The target was a peptidase C39-like domain-containing protein from Bacillales.

Target sequence: MGLIESFRGKSQYDPDIDPAQQNSACGPVTAYTMIGHLLGACPMSVSDLYRSFGGTPLGLSVRKFIKGASRLLGNGWTVRRCSLDELKEEVIAGRPVAAKFDKWFSFRWFGNYTFAYHWVPVVGFSEENGDTILIVHDNGGRGRPSRIRRVSHSRNRPILTFVRMTPAH

Starting antibody Fv, numbered sequentially along each chain: VH: QVQLVQSGAEVKKPGASVKVSCKASGYEFEYQNMHWVRQAPGQGLEWMGWILPLIGRTNYAQKVQGRVTMTADTSTSTAYMDLRSLRSDDTAVYYCARENNDPFYLVWGQGTTVTVSS VL: DIVMTQTPLSLSVTPGQPASISCKSSQSLLSEDGVNELYWYLQKPGQPPQLLIYEGSNRASGVPDRFSGSGSGTDFTLKISRVEAEDVGIYYCMQSRQDPYTFGQGTKVEIK

Predicted starting complex, target first:
């Protein structure tokens, strides 16, 4: 069981985000909220992150997310893919973990997944009936703020990728 | 059309400094890393570091750490590489190279020859 | 640092004959999305490097189809099916998987 209670979510449809980017800004918003939590403030707006990380209407690849976040955080941080167990370690340490859901480019089209394509910050977890329940801050909706959501790991495992941002020693 | 136009050749004595400029046009200068790469006469290419112009974040190669400063002026779309305490083995052609983000690759300036001799 | 090793370091080729250049990296260049972060550049005499192949196997715009890149992970090859006089110069592989970016030693291609 772990939860980061101080985490501040953000809607990808917030009015400060370029309207042309909003429908594909979930990766940049996820990075914005995570880096903001880790550093106290993100040094770029979501719209700046979108441009700098190379976001497109098709979204943001894991490689671009990692490379962009690494550059923004600098040499004091390591950004890389991680396991579910590593995700739990990060959350217990008070650090969020990015989760990407991607049934399209994983070619796993036939499953009952929570999201078809999406980036969200994981801010907690619990263990329930042999499954890990991920506690995420969703990226809101038009006129709706970011909310806490509970997401089954086992239901979504085939399309999930996790990325952690960890202090380097 | 993307262009990177570098400042002219420099002749310097050991112990001096050099500042090479790279004027960019034709892309969003603020959002893409600018790299500096040098090539000593008859030698291969050596990466020196990058700057992200929007926030001034840099990462320098270990060999030049402490002697190099990379800066960017977003109002003129110009990147600068300042190398101090020059030695004869700093004699090289210095290239700026901007990132193309999608697909990723480097686009190079014309190069600036820096000669360090007593 | 990722060490990039090119072989051969020099090629002397009769016009119209094929050429092949190997580039091996000390670590895998596959990204988190399965993209090879490996690039081939040609530096013609007196010029800056120019892109030939991006991401292991994709020809850059305007590059003739006699150039091809192949390989994955740690082993990569650039092939020129028929070498022409304009192909003379030094060929470099480069990795962008991690800082510092590193280059192979270069392969000088000359016409015999």
């Amino acid at each position: 069981m772990g939860l980061i209670e101080s985490f501040r979510g953000k809607s990808q449809y917030d009015p400060d985000i370029d309207p042309a980017q909003q429908n594909s800004a979930c990766g940049p918003v996820t990075a914005y909220t995570m880096i903001g939590h880790l550093l106290g403030a993100c040094p770029m707006s979501v719209s700046d992150l979108y441009r700098s990380f190379g976001g497109t209407p098709l979204g943001l690849s894991v490689r671009k997310f990692i490379k962009g976040a690494s550059r923004l955080l600098g040499n004091g941080w390591t950004v890389r893919r991680c396991s579910l167990d590593e995700l739990k370690e990060e959350v217990i340490a008070g650090r969020p973990v990015a989760a990407k859901f991607d049934k399209w480019f994983s070619f796993r089209w036939f499953g009952n997944y929570t999201f078809a394509y999406h980036w969200v910050p994981v801010v907690g977890f619990s263990e329930e009936n042999g499954d890990t329940i991920l506690i995420v801050h969703d990226n809101g909706g038009r006129g709706r703020p970011s909310r806490i959501r509970r997401v089954s790991h086992s239901r979504n495992r085939p399309i999930l990728t996790f990325v952690r941002m960890t202090p380097a020693h | 059309q993307v262009q990177l136009v570098q400042s002219g050749a420099e002749v310097k004595k050991p112990g001096a400094s050099v500042k090479v400029s790279c004027k960019a046009s034709g892309y969003e200068f603020e959002y893409q890393n600018m790299h500096w790469v040098r090539q000593a006469p008859g030698q291969g290419l050596e990466w020196m570091g990058w700057i992200l112009p929007l926030i001034g974040r840099t990462n320098y190669a270990q060999k030049v750490q402490g002697r190099v400063t990379m800066t960017a002026d977003t109002s003129t779309s110009t990147a600068y590489m300042d190398l101090r305490s020059l030695r004869s083995d700093d004699t090289a052609v210095y290239y700026c190279a901007r990132e193309n983000n999608d697909p990723f690759y480097l686009v190079w300036g014309q190069g600036t020859t820096v000669t360090v001799s007593s | 640092d990722i060490v990039m090793t090119q072989t051969p370091l020099s090629l002397s080729v009769t016009p119209g004959q094929p050429a092949s250049i190997s580039c091996k990296s000390s670590q895998s260049l596959l990204s988190e999305d399965g993209v090879n972060e490996l690039y081939w550049y040609l530096q013609k005499p007196g010029q800056p490097p120019q892109l030939l192949i991006y991401e292991g196997s994709n020809r850059a715009s305007g590059v003739p189809d006699r150039f091809s890149g192949s390989g994955s992970g740690t082993d990569f090859t650039l092939k020129i099916s028929r070498v022409e006089a304009e192909d003379v110069g030094i060929y470099y592989c480069m990795q962008s998987r991690q800082d510092p970016y590193t280059f192979g030693q270069g392969t000088k291609v000359e016409i015999k």

All structures and effects described here were computed rather than measured by experiment.

The mutant VH Y31V/Q32L was predicted to bind more strongly than the starting design. VH Val31 gave up the tyrosine's hydrogen bonds to target Asp48 and Arg51, but still lay against both and kept a backbone hydrogen bond to target Ser52. VH Leu32, like the glutamine, only grazed this helix. The contacts did not readily explain the gain. This mutant became the parent sequence.

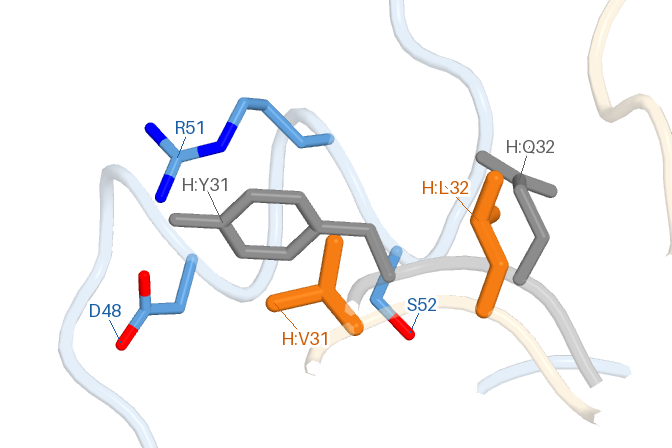
VH Y31V and Q32L beside target Asp48, Arg51 and Ser52, with old side chains gray, new ones orange and target residues blue. Each close-up shows one of several predicted models, with close polar atoms joined by dashes; a bond that most other predictions lack is treated as absent in the text.

For VH V31K with VL S96Y, the computed verdict was a severely impaired binder. VH Lys31 formed a salt bridge with target Asp48 but lay near target Arg51, where repulsion may have offset it. VL Tyr96 added packing against target Lys67 and a hydrogen bond to target Arg71. Either substitution could have been responsible.

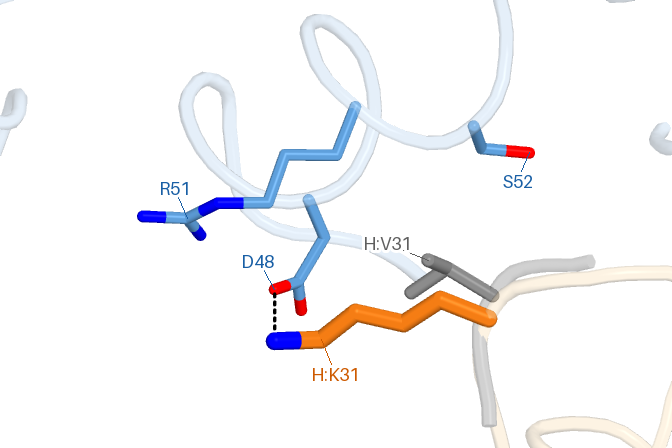
VH V31K beside target Asp48, Arg51 and Ser52.

With VH V31S/R57M swapped in, the binder ended up far weaker in the prediction. In the parent sequence, VH Arg57 hydrogen-bonded to the backbone of target Arg71 and Leu72, which a methionine side chain cannot do. The mutant could not be placed reliably on the target, so the cause remained uncertain.

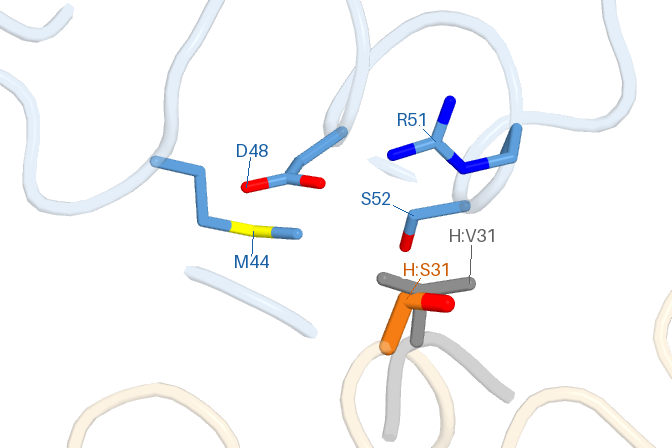
VH V31S with target Met44, Asp48, Arg51 and Ser52.

Predicted binding after VH L32I and VL D33N was sharply reduced. VH Leu32 had made little contact, whereas VL Asp33 had hydrogen-bonded to target Ser61 and the backbone of target Val62 and Arg63. Backbone NH groups at the start of a helix often favor a carboxylate over a neutral amide, but no dependable structure emerged to support that explanation.

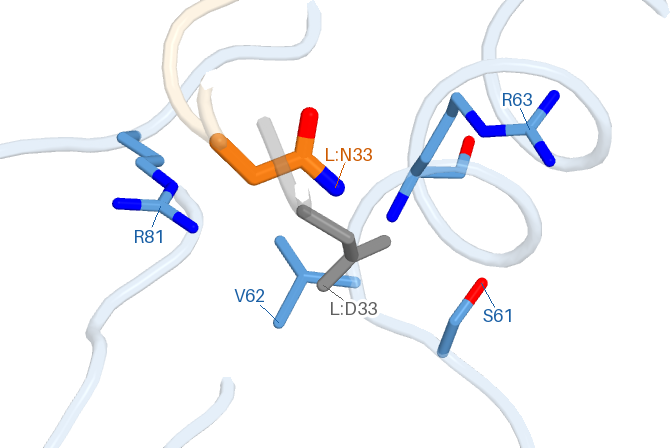
VL D33N with target Ser61, Val62, Arg63 and Arg81.

VH V31T/R57A made the modelled binder far inferior to the parent sequence. VH Thr31 no longer rested against target Asp48, and VH Ala57 lost the arginine's hydrogen bonds to the target backbone and its contact with target Gly74. This again suggested a role for the arginine, although it was never replaced alone.

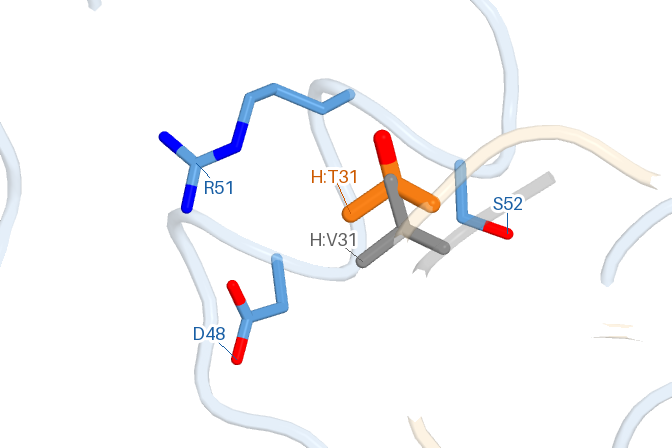
VH V31T beside target Asp48, Arg51 and Ser52.

With VH E28D/V31L, the binder was predicted to hold the target about as firmly as before. The shorter VH Asp28 kept the salt bridge to target Arg51 but lost its packing there, while the larger VH Leu31 also reached target Met44. These small changes may have balanced, and the parent sequence was retained.

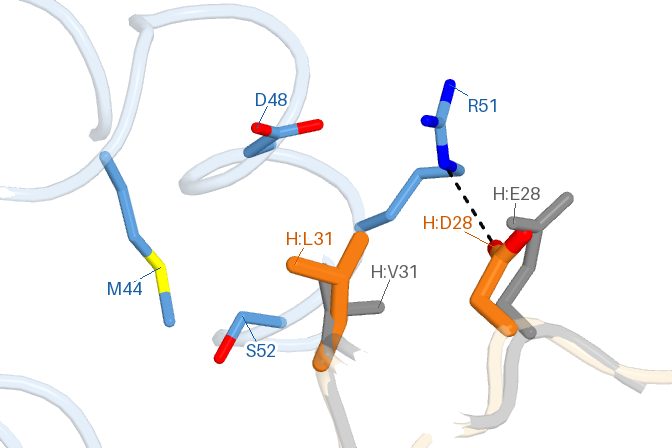
VH E28D and V31L beside target Met44, Asp48, Arg51 and Ser52.

Against the parent sequence, VH E28W with VL D33Q was computed to be much weaker. Tryptophan removed the charge that had paired with target Arg51, and glutamine put a longer, neutral side chain where aspartate had bonded to target Ser61, Val62 and Arg63. Either loss could have mattered, but the new contacts could not be established.

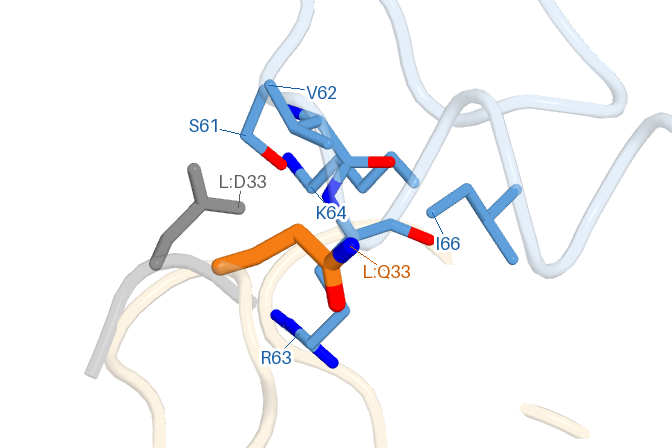
VL D33Q, overlaid on the parent pose, with target Ser61, Val62, Arg63, Lys64 and Ile66.

The prediction for VH L52F/D102Q was a greatly impaired binder. VH Phe52 lay against target Met44 as the leucine had. VH Gln102 exchanged a salt bridge with target Lys64 for hydrogen bonds to that lysine and the backbone of target Gly55. Neutral bonds may have been a poor replacement for the ion pair, or the aromatic ring may have fitted badly.

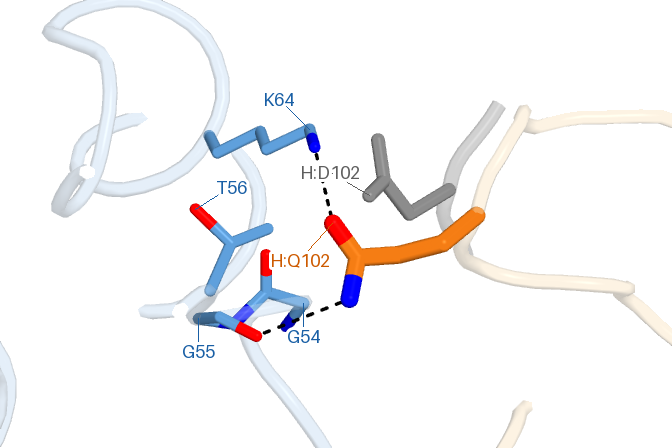
VH D102Q beside target Gly54, Gly55, Thr56 and Lys64.

Introducing VH N59Y/E99I left a weaker binder in the model. VH Tyr59 lost the asparagine's hydrogen bond to target Asn75. Target Arg71 lost both its salt bridge with VH Glu99 and its hydrogen bond with VL Tyr101, plausibly leaving its charge poorly satisfied.

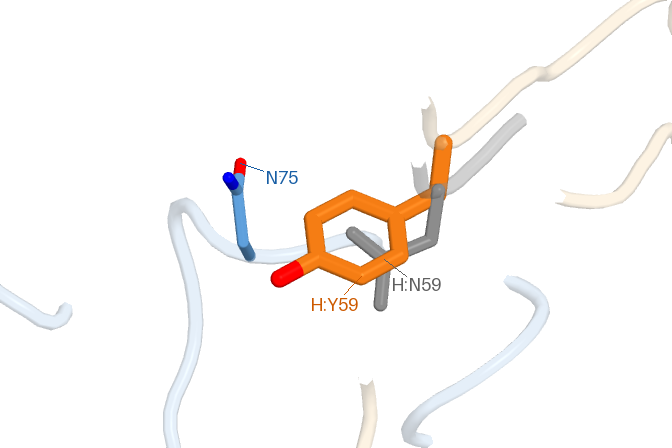
VH N59Y beside target Asn75.

After VH E30R and VL S31N, predicted binding improved. VH Glu30 had made no lasting contact, whereas arginine there formed a salt bridge with target Asp48. VL Asn31 lay against target Arg63 much as the serine had, while nearby ion pairs rearranged: VL Glu32 gained one with that arginine, VL Glu55 lost its own, and VL Glu37 lost one with target Lys67. The bridge from VH Arg30 was the simplest explanation, though it was not tested alone. Both substitutions entered the parent sequence.

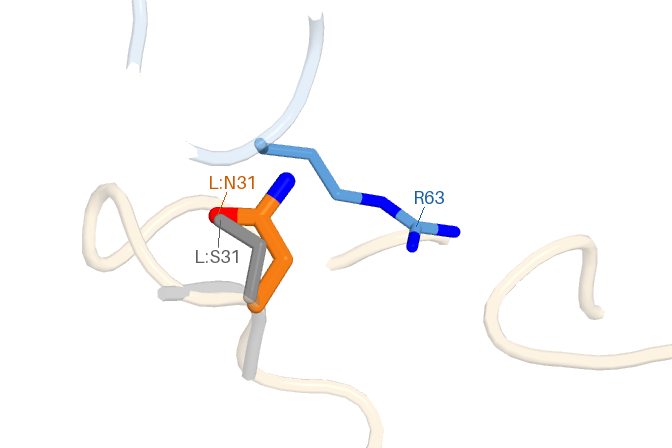
VL S31N beside target Arg63.

VH L52F with VL S96Y was predicted to be far inferior to this new parent sequence, and gave no trustworthy binding geometry. VH Leu52 had touched target Met44, and VL Ser96 had bonded through its backbone to target Arg63. Each substitution had now appeared in two poor mutants, hinting at limited room for aromatic rings.

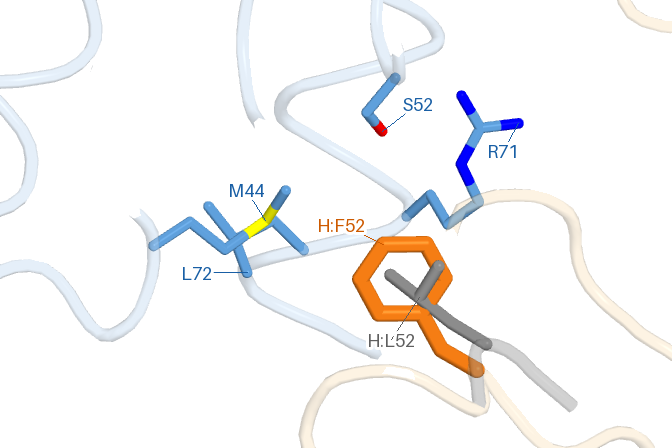
VH L52F with target Met44, Ser52, Arg71 and Leu72.

With VH N33T/N101P, the modelled binder held the target more firmly. VH Thr33 kept the packing against target Arg71 and added a hydrogen bond to it. VH Pro101 stayed against target Gly54 but surrendered hydrogen bonds to the backbone of target Arg51 and Ser52, perhaps compensating by stiffening CDR-H3. VH Asp102 also gained packing against target Lys64. The pair was carried forward, its separate contributions unknown.

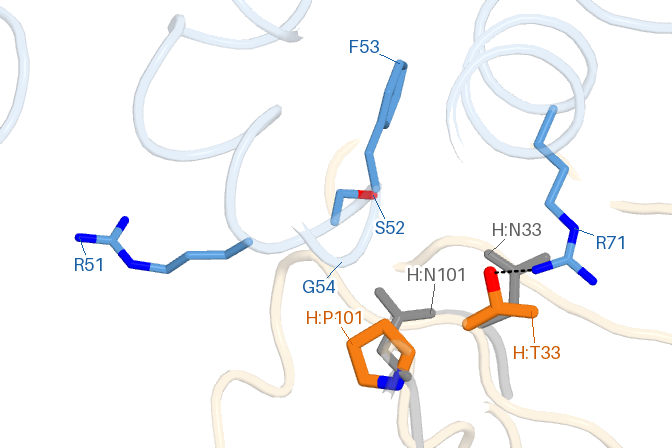
VH N33T and N101P with target Arg51, Ser52, Phe53, Gly54 and Arg71.

Compared with the updated parent sequence, VH L52D/F104D was predicted to be far weaker. VH Asp104 formed salt bridges with target Lys64 and Lys67, where phenylalanine had made scant contact, but VH Asp52 nearly lost touch with target Met44. Lost nonpolar packing and the cost of desolvating two carboxylates may have outweighed the new ion pairs.

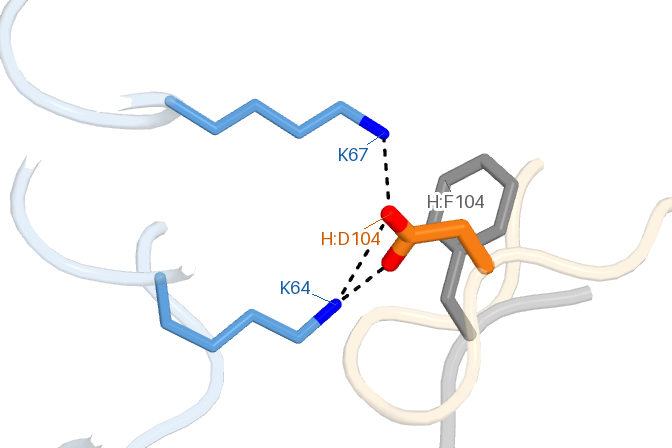
VH F104D beside target Lys64 and Lys67.

For VH V31Y/T33P, the computed verdict was a roughly equivalent binder. The restored VH Tyr31 hydrogen-bonded to target Asp48, which lost its salt bridge with VH Arg30. VH Pro33 kept the packing against target Arg71 without the hydrogen bond. Gains and losses apparently cancelled, and neither substitution was kept.

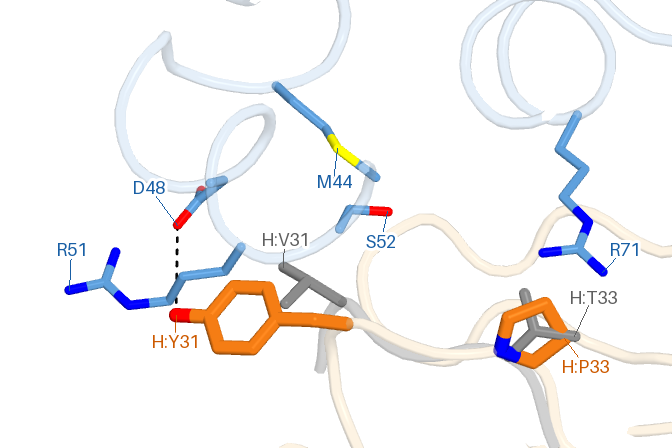
VH V31Y and T33P with target Met44, Asp48, Arg51, Ser52 and Arg71.

With VH F104W and VL N31W swapped in, predicted binding ended up much like that of the parent sequence, which was retained. VH Trp104 found no stable contact. VL Trp31 spread beyond target Arg63 to target Ile66 and Lys67, but neighboring VL Glu32 lost packing against target Val62 and Arg63, so the ring may merely have redistributed contact.

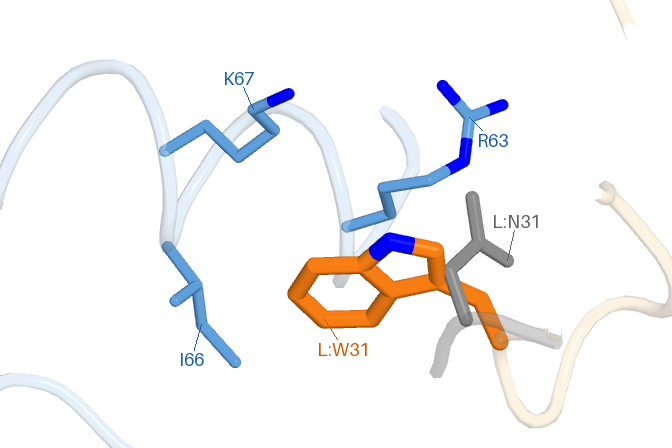
VL N31W beside target Arg63, Ile66 and Lys67.

The best design carried VH E30R, Y31V, Q32L, N33T and N101P with VL S31N. Its interface was modelled with confidence, and it was predicted to bind far better than the starting design.

Final sequence: VH: QVQLVQSGAEVKKPGASVKVSCKASGYEFRVLTMHWVRQAPGQGLEWMGWILPLIGRTNYAQKVQGRVTMTADTSTSTAYMDLRSLRSDDTAVYYCARENPDPFYLVWGQGTTVTVSS VL: DIVMTQTPLSLSVTPGQPASISCKSSQSLLNEDGVNELYWYLQKPGQPPQLLIYEGSNRASGVPDRFSGSGSGTDFTLKISRVEAEDVGIYYCMQSRQDPYTFGQGTKVEIK

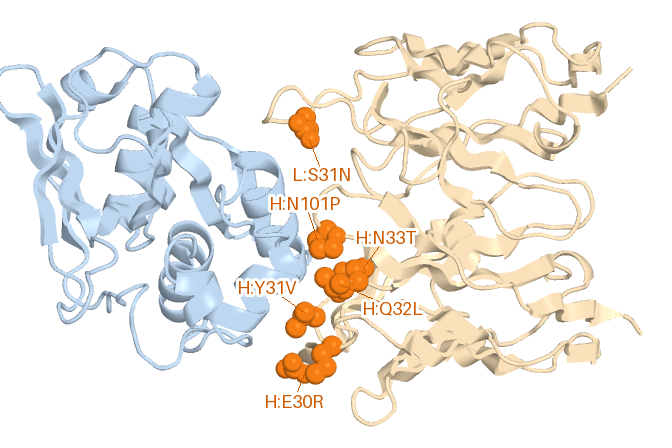
The whole final complex, with the target pale blue, the binder pale orange and side chains that differ from the start as orange spheres.

Overall, the predictions favored acidic and hydrogen-bonding partners for this largely basic surface: VH Glu28 for target Arg51, VH Asp102 for target Lys64, VL Glu32 and Glu37 for target Arg63, and VH Glu99, VH Thr33 and VL Tyr101 for target Arg71, which also rested against VH Trp50. The acidic target Asp48 was met by VH Arg30, while VL Asp33 and VH Arg57 engaged the target backbone. Aliphatic side chains at VH 52 and 54 covered target Met44, proline at VH 101 lay against target Gly54, and VH 31 accommodated valine, leucine or tyrosine in the combinations tried.

Because substitutions came in pairs, the cautions were inferences. The predictions disfavored mutants that neutralized VL Asp33, VH Glu99 or VH Asp102, removed VH Arg57, or placed lysine at VH 31, phenylalanine or aspartate at VH 52, or tyrosine at VL 96. Added salt bridges alone did not guarantee better predicted binding.